# Nanobody design against ribosomal RNA small subunit methyltransferase I

The target is ribosomal RNA small subunit methyltransferase I from the Terrabacteria group.

Target sequence: MSTLFVVATPIGNLEDVSARALRVLGEVGAIAAEDTRVTARLLARHGIRKPLISYRAPVERRGLPRVLSALDAGDVALVSDAGTPTLSDPGDALVGAAWAAGHKVVPIPGPSAIAAALSVAGLGGPGFTFIGYLPRKPGEMRRLLATLADDPKPTVAFESPYRIKRSLAVVDEVLPDRPLALARELTKVHEQVLRGTAAEVASALGDNVRGEITLVIGGKTKG

Starting nanobody, numbered sequentially along the chain: AVQLQASGGGFVQPGGSLRLSCAASGFTVDDYTMGWFRQAPGKEREFVSAILAFVDYAYYADSVKGRFTISRDNSKNTVYLQMNSLRAEDTATYYCAALDPYGNYRNFNTNAEYWGQGTQVTVSS

Structure prediction before any mutation:
Amino acid sequence: MSTLFVVATPIGNLEDVSARALRVLGEVGAIAAEDTRVTARLLARHGIRKPLISYRAPVERRGLPRVLSALDAGDVALVSDAGTPTLSDPGDALVGAAWAAGHKVVPIPGPSAIAAALSVAGLGGPGFTFIGYLPRKPGEMRRLLATLADDPKPTVAFESPYRIKRSLAVVDEVLPDRPLALARELTKVHEQVLRGTAAEVASALGDNVRGEITLVIGGKTKG
Amino acid sequence: AVQLQASGGGFVQPGGSLRLSCAASGFTVDDYTMGWFRQAPGKEREFVSAILAFVDYAYYADSVKGRFTISRDNSKNTVYLQMNSLRAEDTATYYCAALDPYGNYRNFNTNAEYWGQGTQVTVSS
């Protein structure tokens, strides 16, 4: 029996790595990483040398036996490319397998784009829903937004910079008066948080959108 | 209805081989951690091997490592135990079992959801 440490990493600013995350990454026998190149850069900054095991969709089933074998030999850390692992898969299958194999699973808290965006959105409600990435197809997007029309909870989603303008246009079509918060480049030099309706946020974004986007769609308010 | 049907037991000389089969109905074997247990007369049922749900990863009792191999054939909904280099100490009734997909294999013996009928393996010179 070993421990799988689920370790949160920075979402854009390397200063955001915790002291406990660094200690654990330096003590484990191996690190399961989504993109080993991304993880290697973080480790190199802090003088950490460890075996890296790639654990990345679509090949996550091939990585599971390798990580389980490493867990049988000692402690392993699981990291994603940024933020908290398992929130947008692929790490969830590994966590489940580690539990099934009788290992301990321990979180090492840290950065999350979801938590960061919610904390500054001013769109709190009776909880929230995280739905991963917004649907790519407009029909699916319209159906999703229709389910939100009467929902009092805010909804948090990721979106690519390349699709955000199209997604906002659909939000404007279906929920024209719904307050949004859009967070991009969180923790980075060009950090931006925009609040308003879909039309207002789209106008404020300008033409050259870069960076990963976290969108908070406010819940329906009374009255 | 859920059923597990273990078969393939028999008489074999030391050093010989047998393959046990555990055919499942009423659930998909890939969705469960599947295992083999054995019980000799007058002894408690002991863990032999398990293969985890959703992943082809296996655990073995120290007494059988290197000699036994568990495997799963999803097309036949069947789990196998290939037993090589058999010894007199391997003589027992062998049972297959299913642990629900959220279970921990270290607690398999006490938490298994379904058990099959046993199949006898006798290793004798």

Every structure and binding effect described here is predicted by computation rather than measured.

## Trial 1: D to Y at position 30

The binder's D30, in CDR1, only grazes target R61. With Y in its place, the design ranks far better than the start, and the replacement is kept. Y30 also just grazes R61, so the contacts do not explain the gain.

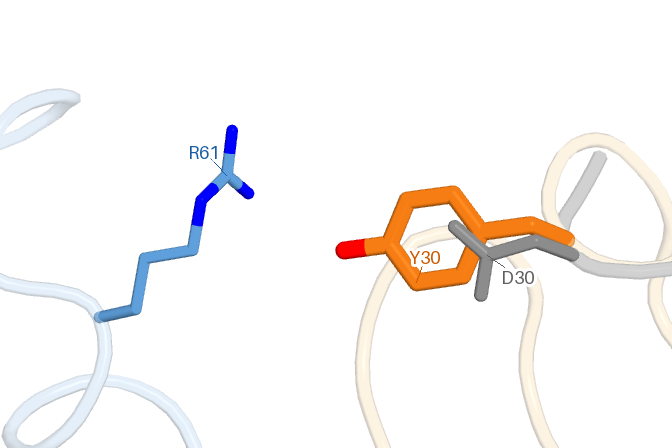
D to Y at position 30 near target R61, with the old side chain gray, the new one orange and target residues blue. The close-ups each come from a single predicted structure, whose polar contacts are dashed; the text follows the consensus of the predictions, so the two can differ.

## Trial 2: Y to W at position 105, N to L at position 111

In CDR3, Y105 shares a backbone hydrogen bond with target A100 and rests against A101, while N111 has no lasting target contact. The pair ranks far worse than the best design so far and is dropped. W105 keeps both contacts and adds a hydrogen bond to the A101 backbone, and L111 stays unengaged. However, binder N104 and R106 lose their packing against target G102 and M1, respectively, suggesting a disturbed loop.

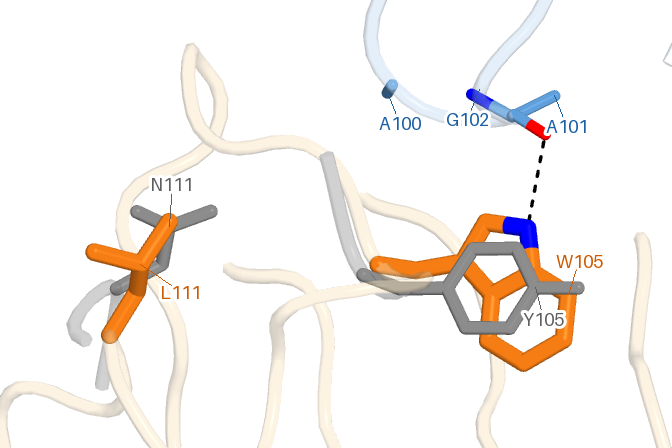
Y to W at position 105 and N to L at position 111, with target A100, A101 and G102.

## Trial 3: Y to R at position 57

Y57, in CDR2, lies against target P65, L68, S69 and D72, hydrogen bonding to D72 and the S69 backbone. The replacement ranks far worse, so Y57 stays. No reliable pose emerges. Although arginine could pair with D72, it probably cannot reproduce the ring's fit against this helix.

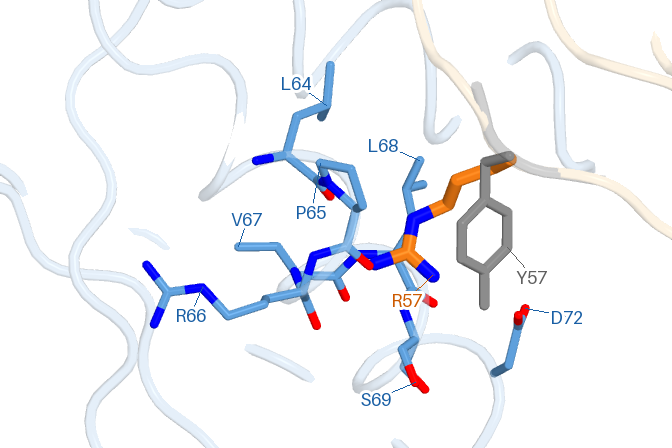
Y to R at position 57, overlaid on the earlier pose, with target P65, L68, S69 and D72.

## Trial 4: Y to W at position 105

Binder Y105, which contacts target A100 and A101, now changes alone. This design ranks worse and is set aside. The extra hydrogen bond and both packing losses from trial 2 recur, so the larger ring probably displaces its neighbours. The milder drop suggests that L111 also carries a cost in that pair.

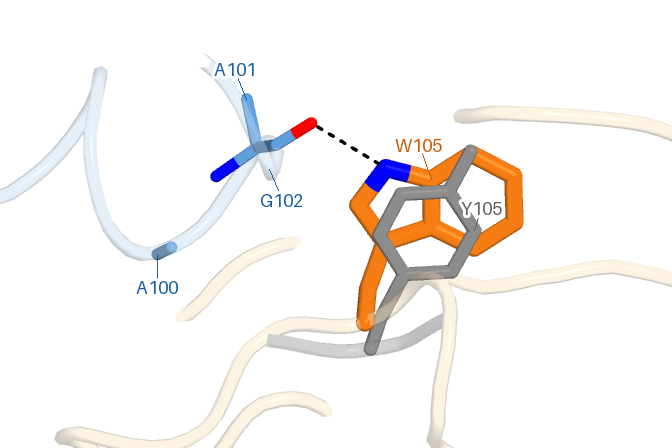
Y to W at position 105, beside target A100, A101 and G102.

## Trial 5: Y to E at position 30, N to M at position 104

Binder Y30 brushes target R61, and binder N104 sits against target G102. Together the replacements rank far worse, and neither is kept. The binder cannot be placed confidently, and the two effects cannot be separated.

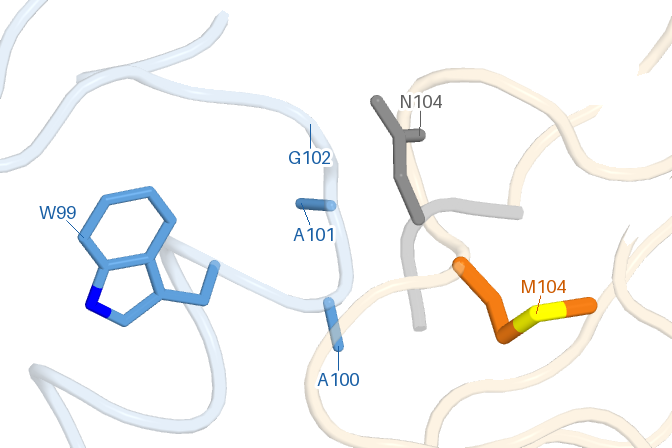
N to M at position 104, overlaid on the earlier pose, with target W99 through G102.

## Trial 6: N to L at position 104

Only binder N104, which packs against target G102, changes here. The result ranks far worse and is discarded. Its pose is uncertain, but leucine may be too bulky or nonpolar for a spot so near the target's backbone.

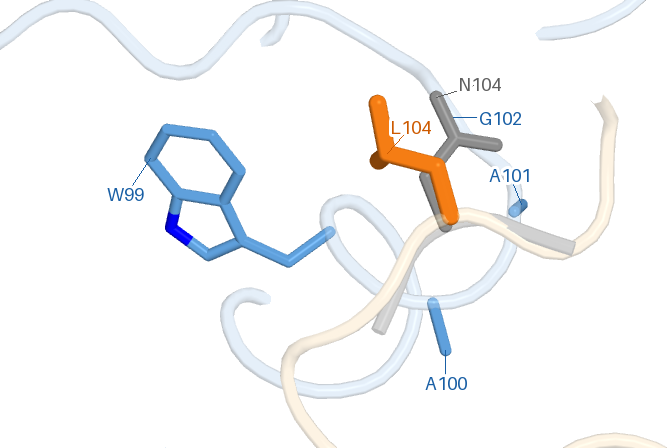
N to L at position 104, with target W99 through G102.

## Trial 7: F to E at position 54, V to I at position 55

In CDR2, F54 skims target R61, and V55 nestles against target L64, P65 and L68. The variant ranks worse, leaving the best design so far unchanged. Both new residues keep those contacts, and E54 forms no salt bridge with R61. Binder L52 loses its packing against target A101, so either replacement may shift the loop.

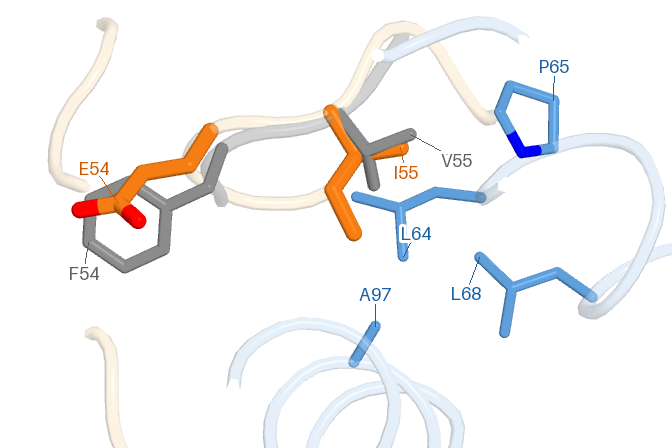
F to E at position 54 and V to I at position 55, with target L64, P65, L68 and A97.

## Trial 8: Y to K at position 57

Lysine replaces binder Y57, with its helix packing and hydrogen bonds to target S69 and D72. It ranks far worse, and tyrosine remains. As with arginine, no dependable pose is found, suggesting that a flexible positive side chain cannot substitute for the ring and its hydroxyl.

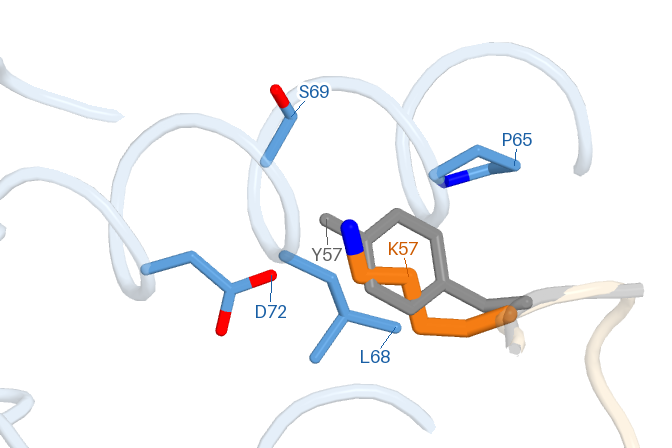
Y to K at position 57, overlaid on the earlier pose, with target P65, L68, S69 and D72.

## Trial 9: F to N at position 54, N to P at position 104

Binder F54 has marginal contact with target R61, while binder N104 leans on target G102. This combination ranks better, and both replacements carry forward. N54 has no persistent contact, P104 lightly touches target W99, A100 and G102, and binder R106 stops packing against target M1. Contacts do not account for the improvement. Proline may stiffen CDR3 in a useful shape, though either replacement could be responsible.

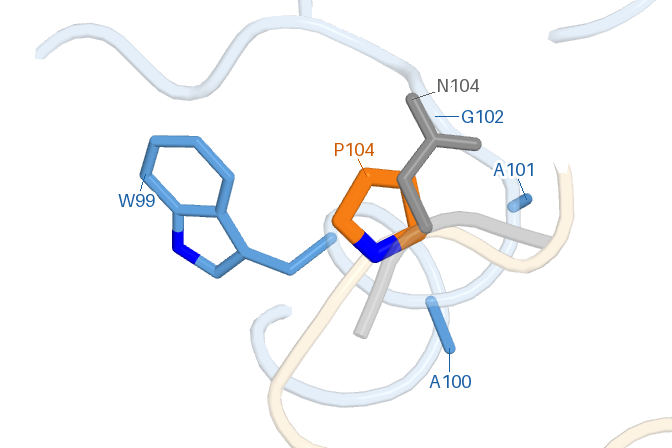
N to P at position 104, with target W99 through G102.

## Trial 10: G to Y at position 103

G103, in CDR3, grazes target W99 and A100. Tyrosine here ranks better and joins the best design so far. Y103 only brushes A100, but binder P104 now settles against target G102. The benefit may be indirect, since replacing glycine restricts the loop's backbone.

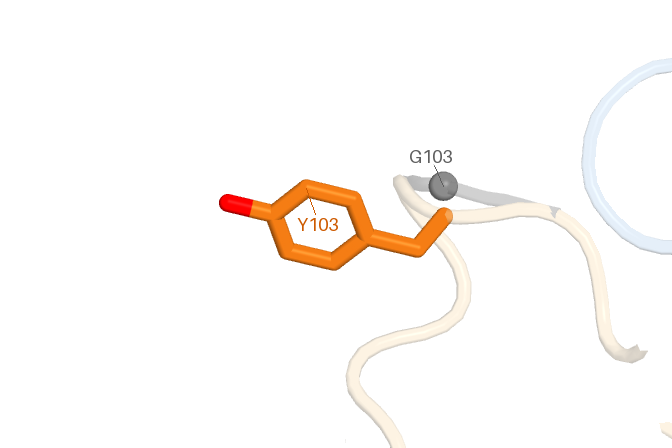
G to Y at position 103, with no target residue near enough to draw.

## Trial 11: Y to M at position 105

Binder Y105 still bonds to the backbone of target A100 and packs against A101. With methionine the design ranks worse, so Y105 is retained. The backbone bond survives, but packing against A101 is lost, as is that of binder P104 against target G102. Binder L52 gains contact with target L68, and binder R106 bonds to the G102 backbone, apparently without compensating for the missing ring.

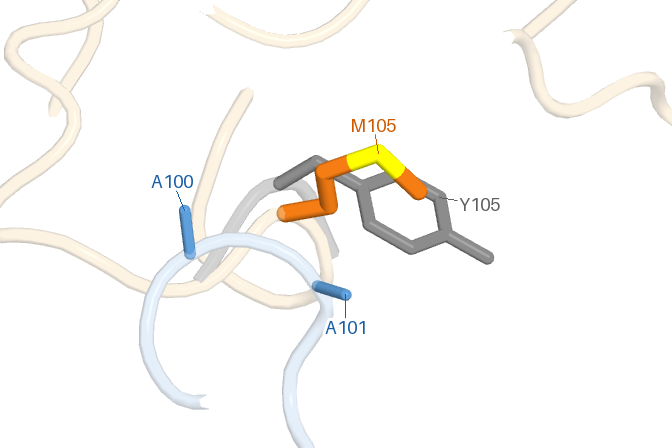
Y to M at position 105, with target A100 and A101.

## Trial 12: L to V at position 52, Y to D at position 105

Binder L52 and Y105 both contact target A100 and A101. The double replacement ranks far worse and is not adopted. No pose is trustworthy. Shortening one side chain and charging the other plausibly strips nonpolar cover from these alanines, though the share of each is unknown.

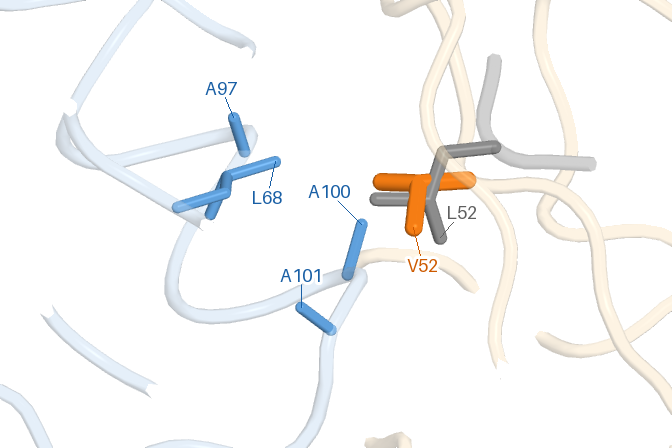
L to V at position 52, with target L68, A97, A100 and A101.

## Trial 13: L to W at position 52, P to I at position 101

Binder L52 covers target A100 and A101, while binder P101, in CDR3, skims target G96 and A100. Ranking far worse, this variant is also dropped. Its placement is unreliable. Tryptophan may crowd the site, or losing proline may loosen CDR3.

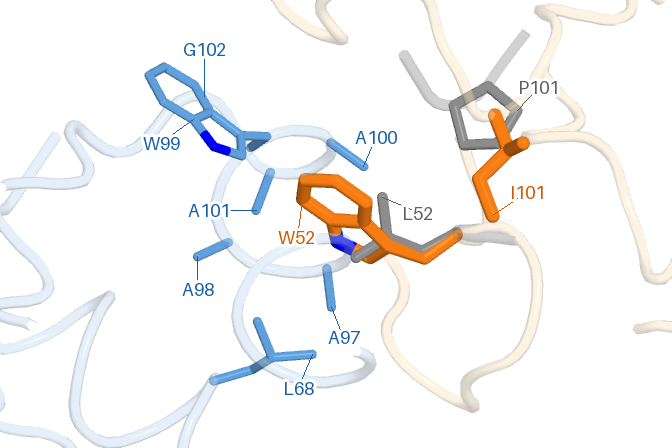
L to W at position 52 and P to I at position 101, overlaid on the earlier pose, with target L68 and A97 through G102.

## Trial 14: T to D at position 33, P to L at position 104

T33, in CDR1, just reaches target A100, and binder P104 rests on target G102. The pair ranks far worse and is not kept. The binder is modelled in a different pose, where D33 forms a salt bridge with target R45. L104 packs against target G12, L14 and A82 and shares a backbone hydrogen bond with G12. These contacts seem a poor exchange for the original site.

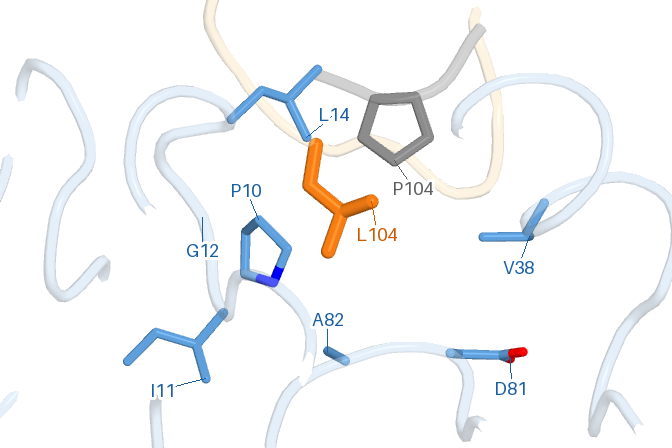
P to L at position 104, with the old binder overlaid on the new pose near target G12, L14 and A82.

## The final design and what the target wants

The best design overall comes from trial 10 and carries Y30, N54, Y103 and P104. It ranks far better than the start, with a confidently predicted interface.

Final sequence: AVQLQASGGGFVQPGGSLRLSCAASGFTVYDYTMGWFRQAPGKEREFVSAILANVDYAYYADSVKGRFTISRDNSKNTVYLQMNSLRAEDTATYYCAALDPYYPYRNFNTNAEYWGQGTQVTVSS

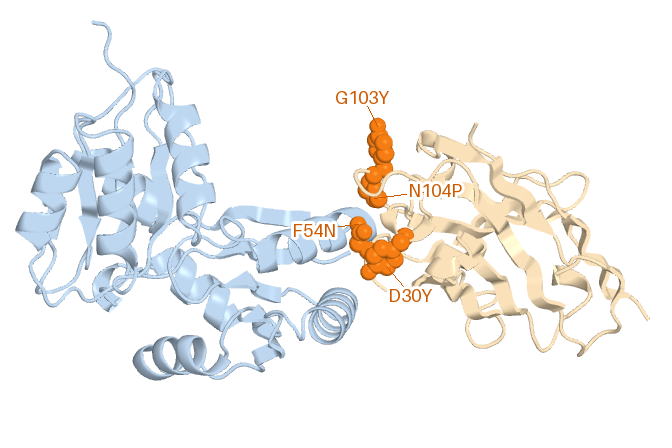
The final complex, with the target pale blue, the binder pale orange and side chains that differ from the start as orange spheres.

The predictions favor a binder that covers two helical stretches of the target, L64 to D72 and G96 to A101. Binder Y57 and Y59 supply aromatic packing and hydrogen bonds to target D72, although Y59 is never varied. Modest aliphatic side chains fill out the interface, with L52 against target A100 and A101, and V55 against target L64, P65 and L68.

In CDR3, the predictions prefer tyrosine to tryptophan or methionine at position 105, alongside Y103 and a P104 that meets target G102. They also favor Y30, despite its scant contact. They disfavor positive residues at binder position 57 and leucine at 104. Resizing L52 or placing an acid at 105 also looks risky, though that evidence comes only from paired replacements.